# Exploring a minibinder against adenosylmethionine decarboxylase

The target is adenosylmethionine decarboxylase from Vibrionaceae.

Target sequence: MDSRGYHYLIDIKTESPHLNNEKALKDNFNDILNESEFNVVGFLDKKFEGGGGGVTGVFLLSESHLSYHTYPENNYISIDLYTCGKEPKNEDLNKIKIAFSPIEKINISRVERGINGTETKTS

Starting binder sequence: GKELDAKLENYDRKIKSARELLKILDKAEENGEKSLKNYGSEVRGDKYFLEDSENGNYSDDIKIFKKIEKELLKKRKKAEEEKKKQ

Here is the predicted structure of the unmutated complex.
């Protein structure tokens, strides 16, 4: 209805030992998403041989998506959660924080997407 | 097998993390601490991970992490039972 979406940009520097483990990454996010208001429709991932075995994964959600890119050599994961209408609850975000504990650093940015529906005027 | 062992280890790490955070939150609430900076040295990323409370009340955060711990314990029990079937 409304053209607004919300993009949660989550950057985590972590000592989690699972950053090169496709299955652990999938299981962690799948558990979080299945316990949320989001509906998982599909999933695809790939593990890359260089750079410590980084993993890219993407969950297709009913009206959104969640993707992640890991950089085990840097103890780093980037997570994108794009949503239409529904936003993650604090519990969902805290489950992500727990899944990647212990955390050295985390940044969560929330960016509103869209052209504000009715406010495309420029000056 | 190996997949179930890795699953159990993953749950154990997450449970440990939730319990460590709960200890910090319980102590801060008991003392009425409005800032968690004095407790954060034991939990990496604490300034971005746990939020200060203006009134020293952390009950909402405690409820959330207790629920997460409970759900993790349930999943661990299920995985352990699956391992026993092997």
């Amino acid at each position: 209805m409304d053209s607004r979406g919300y993009h949660y940009l989550i950057d985590i520097k972590t000592e989690s030992p699972h950053l090169n483990n496709e299955k652990a990454l999938k299981d962690n996010f799948n558990d979080i998403l299945n316990e949320s208001e989001f509906n998982v429709v599909g999933f695809l991932d790939k593990k890359f041989e260089g750079g410590g075995g980084g993993v890219t994964g993407v969950f297709l959600l009913s009206e959104s998506h969640l993707s992640y890119h890991t950089y085990p050599e840097n103890n780093y994961i980037s997570i994108d959660l794009y949503t239409c209408g529904k936003e993650p609850k604090n519990e969902d975000l805290n489950k992500i924080k727990i899944a990647f504990s212990p955390i050295e650093k985390i940044n969560i940015s929330r960016v509103e997407r869209g052209i504000n529906g009715t406010e495309t005027k420029t000056s | 097998g190996k997949e179930l062992d890795a699953k159990l280890e993953n749950y154990d790490r997450k449970i440990k993390s939730a319990r460590e955070l709960l200890k910090i939150l319980d102590k801060a609430e008991e003392n009425g601490e409005k800032s968690l900076k004095n407790y954060g040295s034991e939990v990496r990323g604490d300034k971005y991970f746990l939020e200060d409370s203006e009134n020293g009340n952390y009950s909402d955060d405690i409820k959330i992490f207790k629920k997460i711990e409970k759900e993790l314990l349930k999943k661990r029990k299920k995985a352990e039972e699956e391992k026993k079937k092997q």

All structures and outcomes here are computed predictions, untested by experiment.

## 1. F65Y/I68T

What happens when F65Y/I68T puts two hydroxyl groups on the binder's second helix?

Prediction: The mutant ranks worse than the start, which is retained. Binder F65 originally rests against target N94 and I98, and binder I68 against target N94 and K95. The mutant cannot be placed reliably on the target. A more polar patch may pack less well, but the effects of the two replacements cannot be separated here.

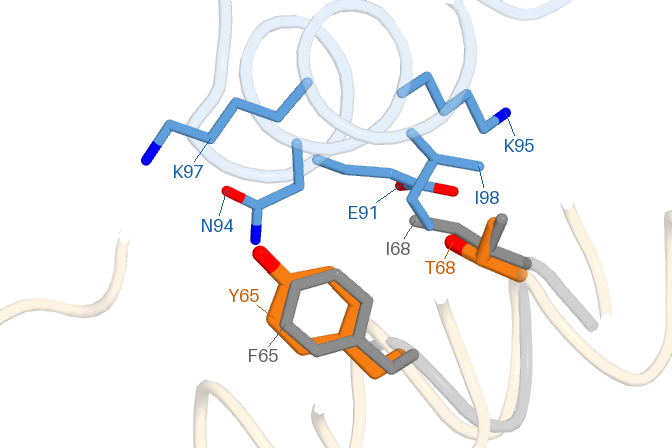
F65Y/I68T near target N94, K95 and I98, with old side chains in gray, new ones in orange and target residues in blue. Throughout, dashed lines are the polar contacts of just the one model drawn; the discussion ignores those that don't recur across predictions.

## 2. E71D/L72H

How does the same helix respond to E71D/L72H?

Prediction: Computed binding goes down, so the start stays. Binder E71 forms a salt bridge with target K95, while binder L72 only grazes target I98. The mutant's position is uncertain. Perhaps the shorter aspartate struggles to reach the lysine, or histidine is a poor substitute for nonpolar leucine.

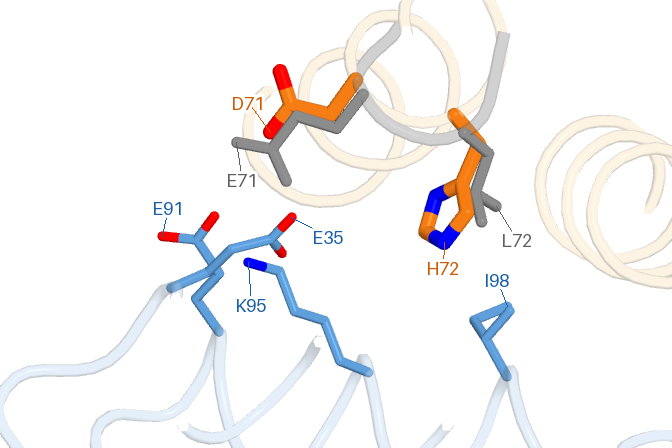
E71D/L72H with target E35, E91, K95 and I98.

## 3. G45D/I68E

What comes of adding two acids, one in the binder's loop and one in its second helix, with G45D/I68E?

Prediction: The pair is predicted to be harmful and is dropped. Binder G45 brushes target I103, and binder I68 lies against target N94 and K95. No dependable complex emerges after the change. Glutamate may sacrifice nonpolar packing, and losing glycine could restrict the loop's shape.

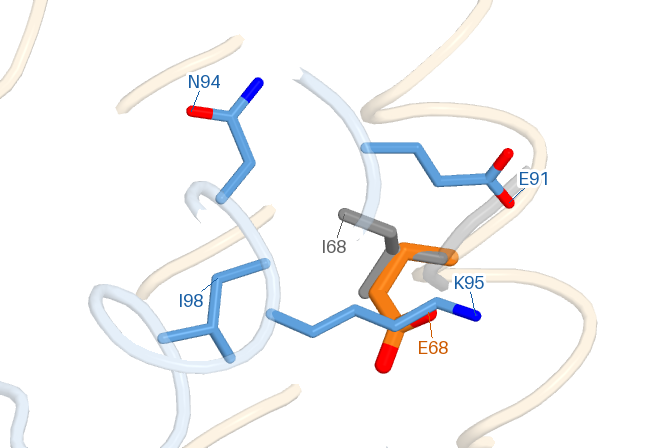
I68E among target E91, N94, K95 and I98.

## 4. E71I

How does removing a charge with E71I affect the design?

Prediction: Predicted affinity decreases, leaving the start in place. Binder E71 sits near the like charges of target E35 and E91, but also pairs with target K95. Isoleucine can be neither repelled nor attracted in this way. Although the new arrangement is unresolved, the result suggests that the salt bridge is worth more than the repulsion costs.

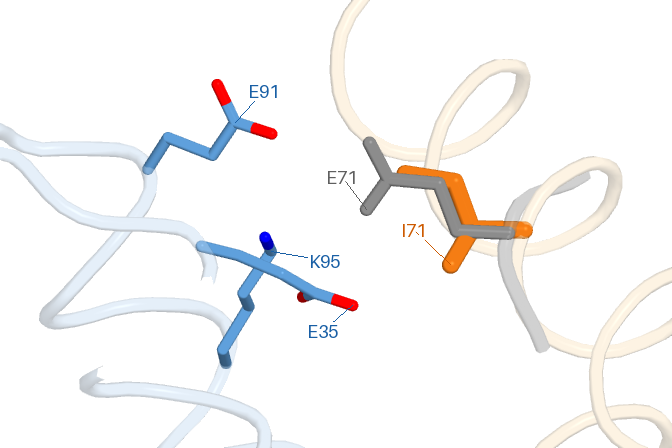
E71I laid onto the earlier design's pose, beside target E35, E91 and K95.

## 5. S17A/F49D

What about S17A in the first helix together with F49D in the loop?

Prediction: This mutant ranks far better and becomes the best design so far. Binder F49 leaned on target K97 and I103. D49 instead lies against target K97 and I106, forming both a salt bridge and a backbone hydrogen bond with K97. Binder A17, like the serine before it, only skims target I98 and S101.

Elsewhere, binder Y48 gains contact with target S101, while binder R13 loses its hydrogen bond to target H18 and binder I64 leaves target N94. The loop's new bonds may help, as may alanine's preference for helices, but neither replacement is tested alone.

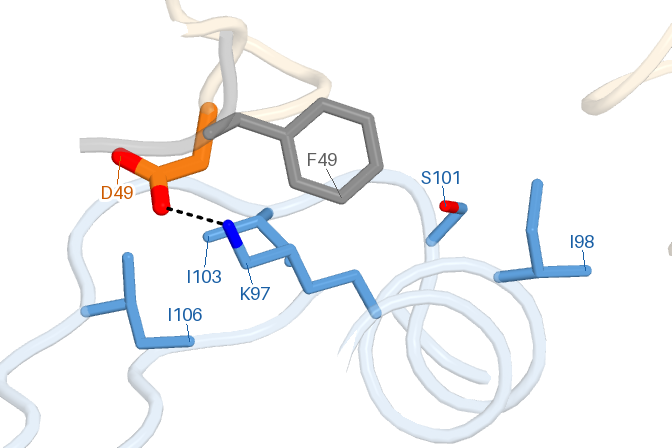
F49D with target K97, I103 and I106.

## 6. F65Y

What does F65Y do as a single replacement in this new design?

Prediction: It is predicted to be helpful and is carried forward. The binder's ring keeps its packing against target N94 and I98, and the added hydroxyl forms a hydrogen bond with N94, a plausible source of the gain. This casts suspicion on I68T in mutant 1, although the surrounding sequence differs.

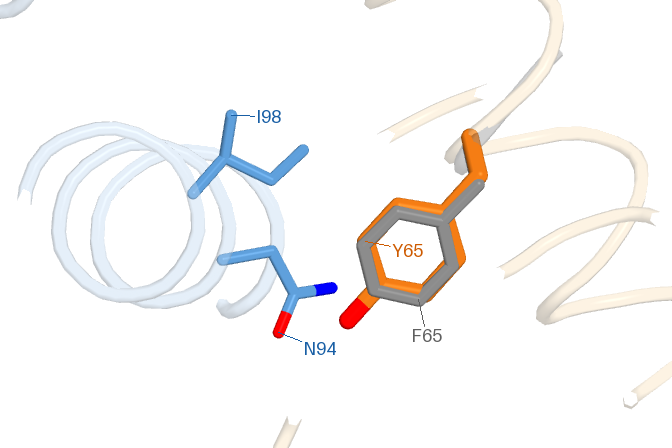
F65Y beside target N94 and I98.

## 7. D46Y/I68K

How does D46Y/I68K compare with the best design so far?

Prediction: Computed binding goes down sharply, and neither replacement is kept. Binder D46 has only glancing contact with target I103 and E104, whereas binder I68 nestles among target E91, N94, K95 and I98. The mutant has no reliable placement. Lysine may fit poorly beside the target's positive K95, though the bulky tyrosine in the loop could also contribute.

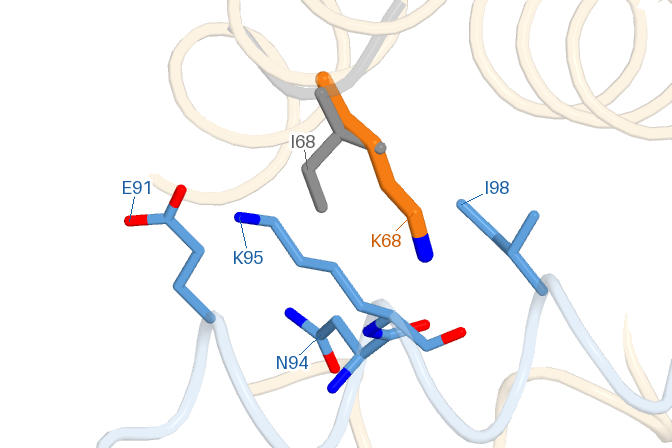
I68K laid onto the earlier design's pose, with target E91, N94, K95 and I98.

## 8. E3R/Y48F

What follows when E3R/Y48F reverses a charge in the first helix and removes a hydroxyl from the loop?

Prediction: The mutant ranks far worse and is set aside. Binder R3 packs against target K23, which E3 hardly reached, and binder I64 regains target N94. Binder Y48 rested on target S101, but F48 merely brushes target K97. The lost loop contact may matter, yet these changes do not readily explain so large a drop.

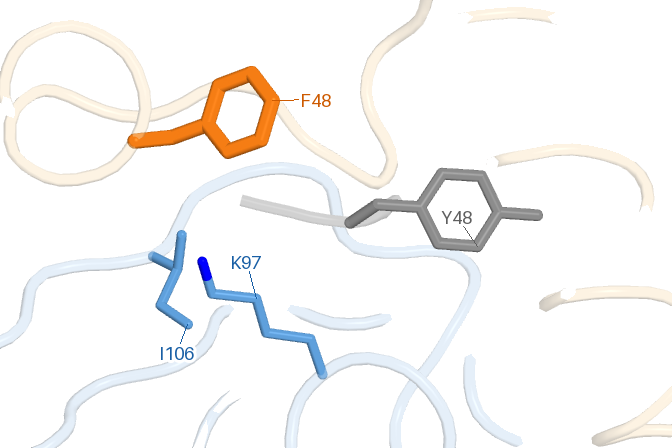
Y48F near target K97 and I106, with the old binder laid onto the new pose.

## 9. Y11K/D49M

Where does Y11K/D49M leave the design?

Prediction: Predicted affinity decreases greatly, so the pair is discarded. Binder Y11 had a hydrogen bond to target D31, and binder D49 a salt bridge to target K97. The new contacts cannot be established. Methionine cannot form that bridge, and flexible lysine may be a poor stand-in for tyrosine even near an acid.

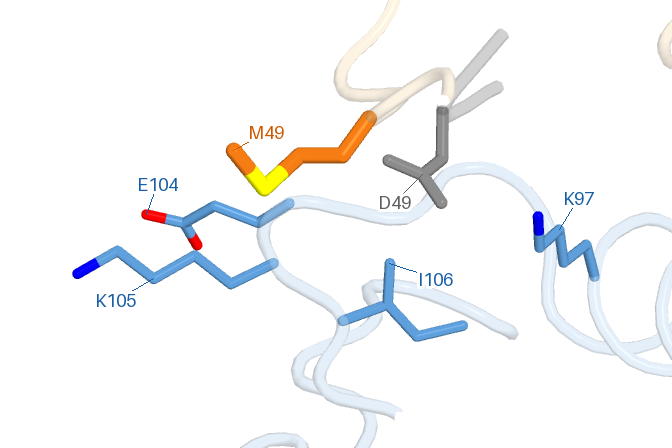
D49M with target K97, E104, K105 and I106.

## 10. D49Q/I64A

What is the effect of D49Q/I64A, a neutral amide in the loop and a smaller side chain on the second helix?

Prediction: The combination is predicted to be damaging and is not adopted. Binder Q49 touches target I103 and I106 but loses the salt bridge and backbone hydrogen bond to K97. Binder A64 gives up packing on target E91 and scarcely reaches N94.

Binder I68 also loses target E91, and binder K75 no longer packs against target D31. A new salt bridge from binder K47 to target E15 apparently cannot offset these losses.

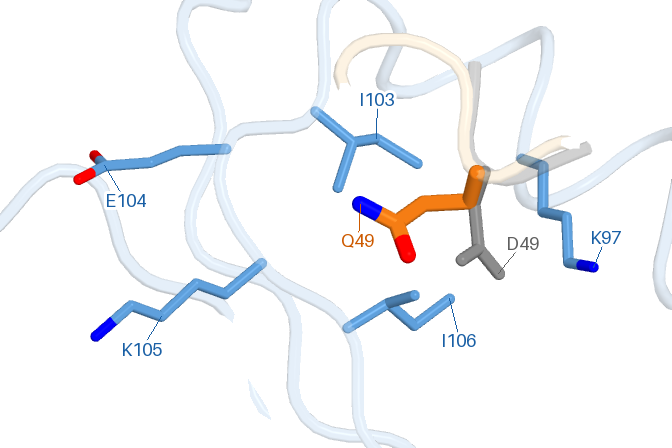
D49Q with target K97, I103 and I106.

## 11. D49A

What happens if D49A alone trims the loop's aspartate?

Prediction: The replacement is predicted to be tolerated, ranking about the same, and the best design so far keeps D49. Binder A49 loses the salt bridge but retains the backbone hydrogen bond to target K97, and packs against K97 and I103. Binder E51 now pairs with target K97, and binder I64 reaches target N94. The charge at position 49 thus seems dispensable, perhaps because a neighboring acid can take over.

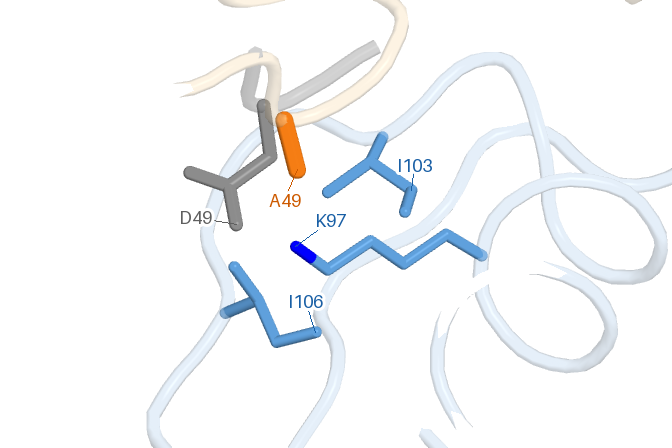
D49A beside target K97, I103 and I106.

## 12. R13V/A17Q

How does the first helix take R13V/A17Q?

Prediction: The mutant ranks far worse and is dropped. Binder R13 lies along target P17 and H18 and hydrogen bonds to the backbone of target A99 and S101. Binder A17 just reaches target I98 and S101. With no trustworthy structure for the mutant, we can only infer that valine lacks arginine's reach and bonding groups, and that glutamine may crowd the site.

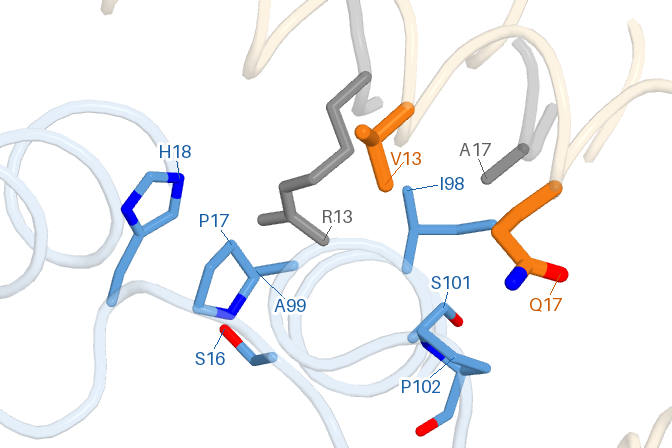
R13V/A17Q with target P17, H18, I98, A99 and S101.

## 13. R13M/K47F

What results from exchanging two positive side chains for nonpolar ones in R13M/K47F?

Prediction: Computed binding goes down steeply, and the best design so far stands. Binder K47 had rested on target P102 and shared a backbone-to-backbone hydrogen bond with target I103. How the mutant sits is unclear. Methionine is long but cannot donate R13's hydrogen bonds to the target backbone, and phenylalanine might disturb the loop.

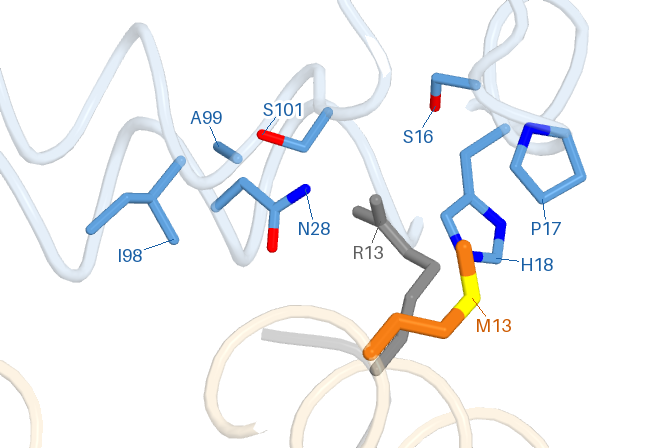
R13M near target P17, H18, A99 and S101.

## 14. R13Y/E42I

How does R13Y fare when joined by E42I in the loop?

Prediction: The pair is predicted to be very harmful and is left behind. Binder Y13 still contacts target P17 and H18 and bonds to the backbone of S101, but the bond to A99 is gone. Binder N10 loses its hold on target H18, which bonds to binder E9 instead.

The ring may be upsetting this polar network. Binder position 42 has no lasting target contact before or after, though an effect on the fold remains possible.

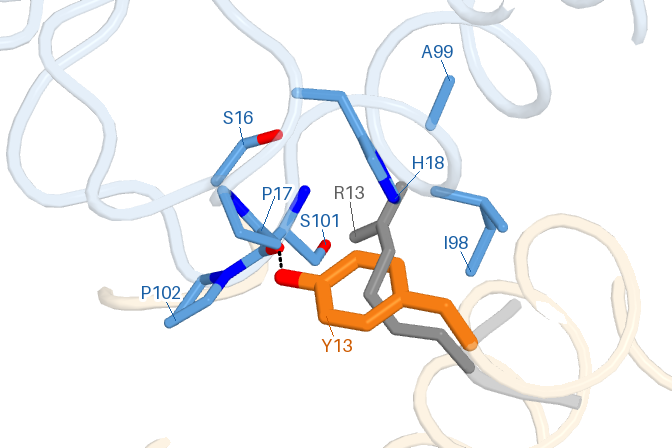
R13Y near target P17, H18, A99 and S101.

## 15. N10E/K47E

What do the two glutamates of N10E/K47E do?

Prediction: They are predicted to be harmless, but bring no clear gain and are not kept. Binder E10 preserves asparagine's hydrogen bonds to target H18 and N28, while binder E47 lets go of target P102 and I103.

The binder shifts. Its D61 bonds to target N94 and its I64 meets target N90 and N94, while its Y11, K14 and Y48 lose target D31, A99 and S101, respectively. Gains and losses appear to balance.

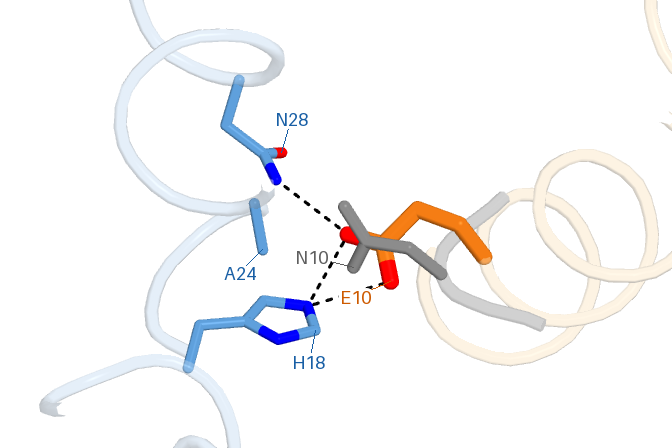
N10E with target H18, A24 and N28.

## 16. Y11N/E71Y

What if Y11N/E71Y removes a tyrosine from one helix and adds one to the other?

Prediction: Predicted affinity decreases by a wide margin, so both are discarded. The mutant yields no convincing arrangement. Asparagine may be too short to reproduce binder Y11's hydrogen bond to target D31, and tyrosine cannot replace binder E71's salt bridge to target K95.

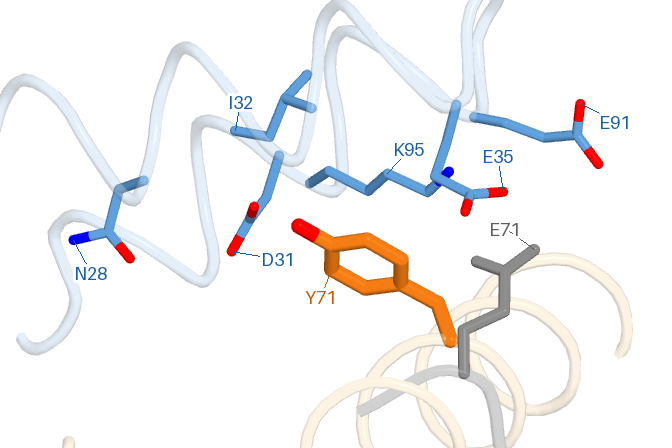
E71Y with target D31, E35, E91 and K95.

## 17. L21A/D49A

How does D49A behave alongside L21A in the first helix?

Prediction: Computed binding goes up, making this the best design so far. Binder A49 keeps its packing and backbone hydrogen bond with target K97, and binder E51 again supplies the salt bridge. Binder A17 now settles against target I98, although binder Y65 loses its hydrogen bond to target N94 and binder I68 loses target E91.

Since D49A alone makes little difference, L21A seems to provide the benefit, at least in this pairing. Neither L21 nor A21 steadily touches the target, so the effect is probably indirect, perhaps letting the helix sit closer.

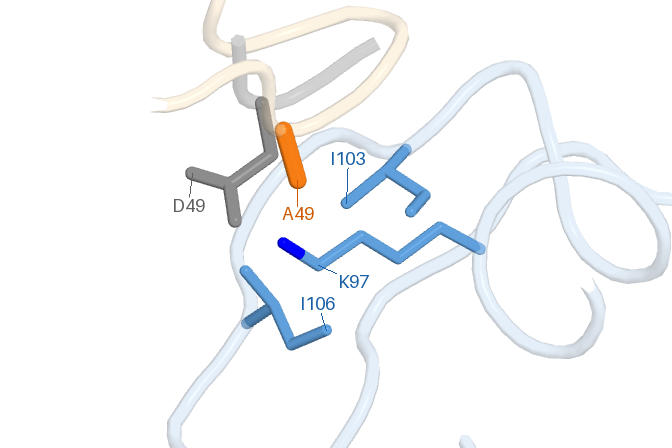
D49A with target K97, I103 and I106.

## 18. A17S/A49P

What does A17S/A49P do by restoring the helix's serine and placing proline in the loop?

Prediction: The mutant ranks far worse and is not carried forward. Binder S17 loses alanine's packing on target I98 and only grazes S101. Binder P49 keeps the backbone hydrogen bond to target K97 and adds contacts with I103 and I106, while binder K75 stops packing against target D31 and E35. The result fits a preference for alanine at position 17, but proline could also strain the loop.

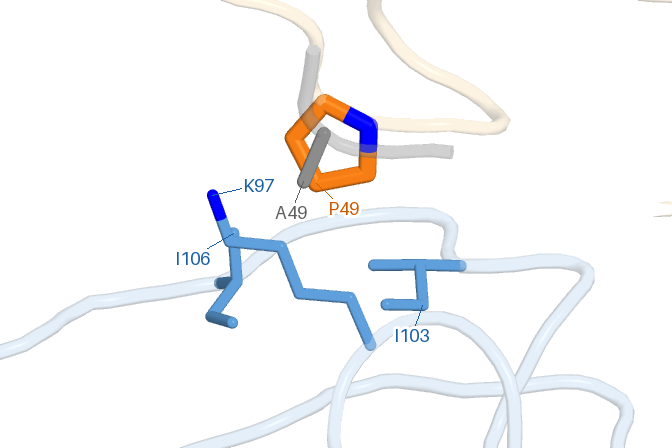
A49P with target K97, I103 and I106.

## What this target wants from a binder

The best design overall is mutant 17. It carries S17A/L21A/F49A/F65Y relative to the start and ranks far better than it.

Final binder sequence: GKELDAKLENYDRKIKAAREALKILDKAEENGEKSLKNYGSEVRGDKYALEDSENGNYSDDIKIYKKIEKELLKKRKKAEEEKKKQ

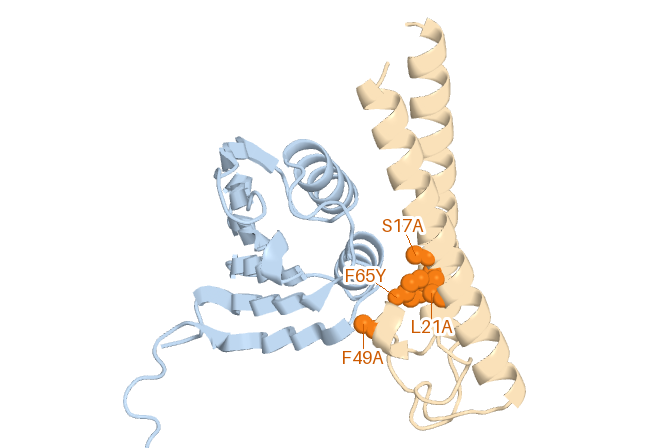
The whole final complex, with the target in pale blue, the binder in pale orange and side chains that differ from the start as orange spheres.

On the binder's first helix, the predictions favor polar side chains with enough reach. R13 spans target P17 and H18 and bonds to the backbone of A99 and S101. Binder Y11 bonds to target D31, binder K14 to target N28, and binder position 10, as asparagine or glutamate, to target H18 and N28. Farther along, small residues are favored: A17 against target I98, with A21 a turn away.

In the binder's loop, the favored designs keep Y48 against target S101 and a backbone hydrogen bond from position 49 to target K97. Aspartate or alanine serves there, with binder D49 or E51 supplying a negative partner for that lysine.

On the second helix, the predictions favor Y65 and nonpolar I68 over target N94, K95 and I98. Beside them, binder K67 pairs with target E91, binder E71 with target K95, and binder K75 with target D31 and E35.

The predictions argue against replacing binder E71, R13 or Y11, and against polar or charged residues at binder positions 17 and 68. Apart from E71I, these warnings rest on paired replacements, so each is less certain for the single position.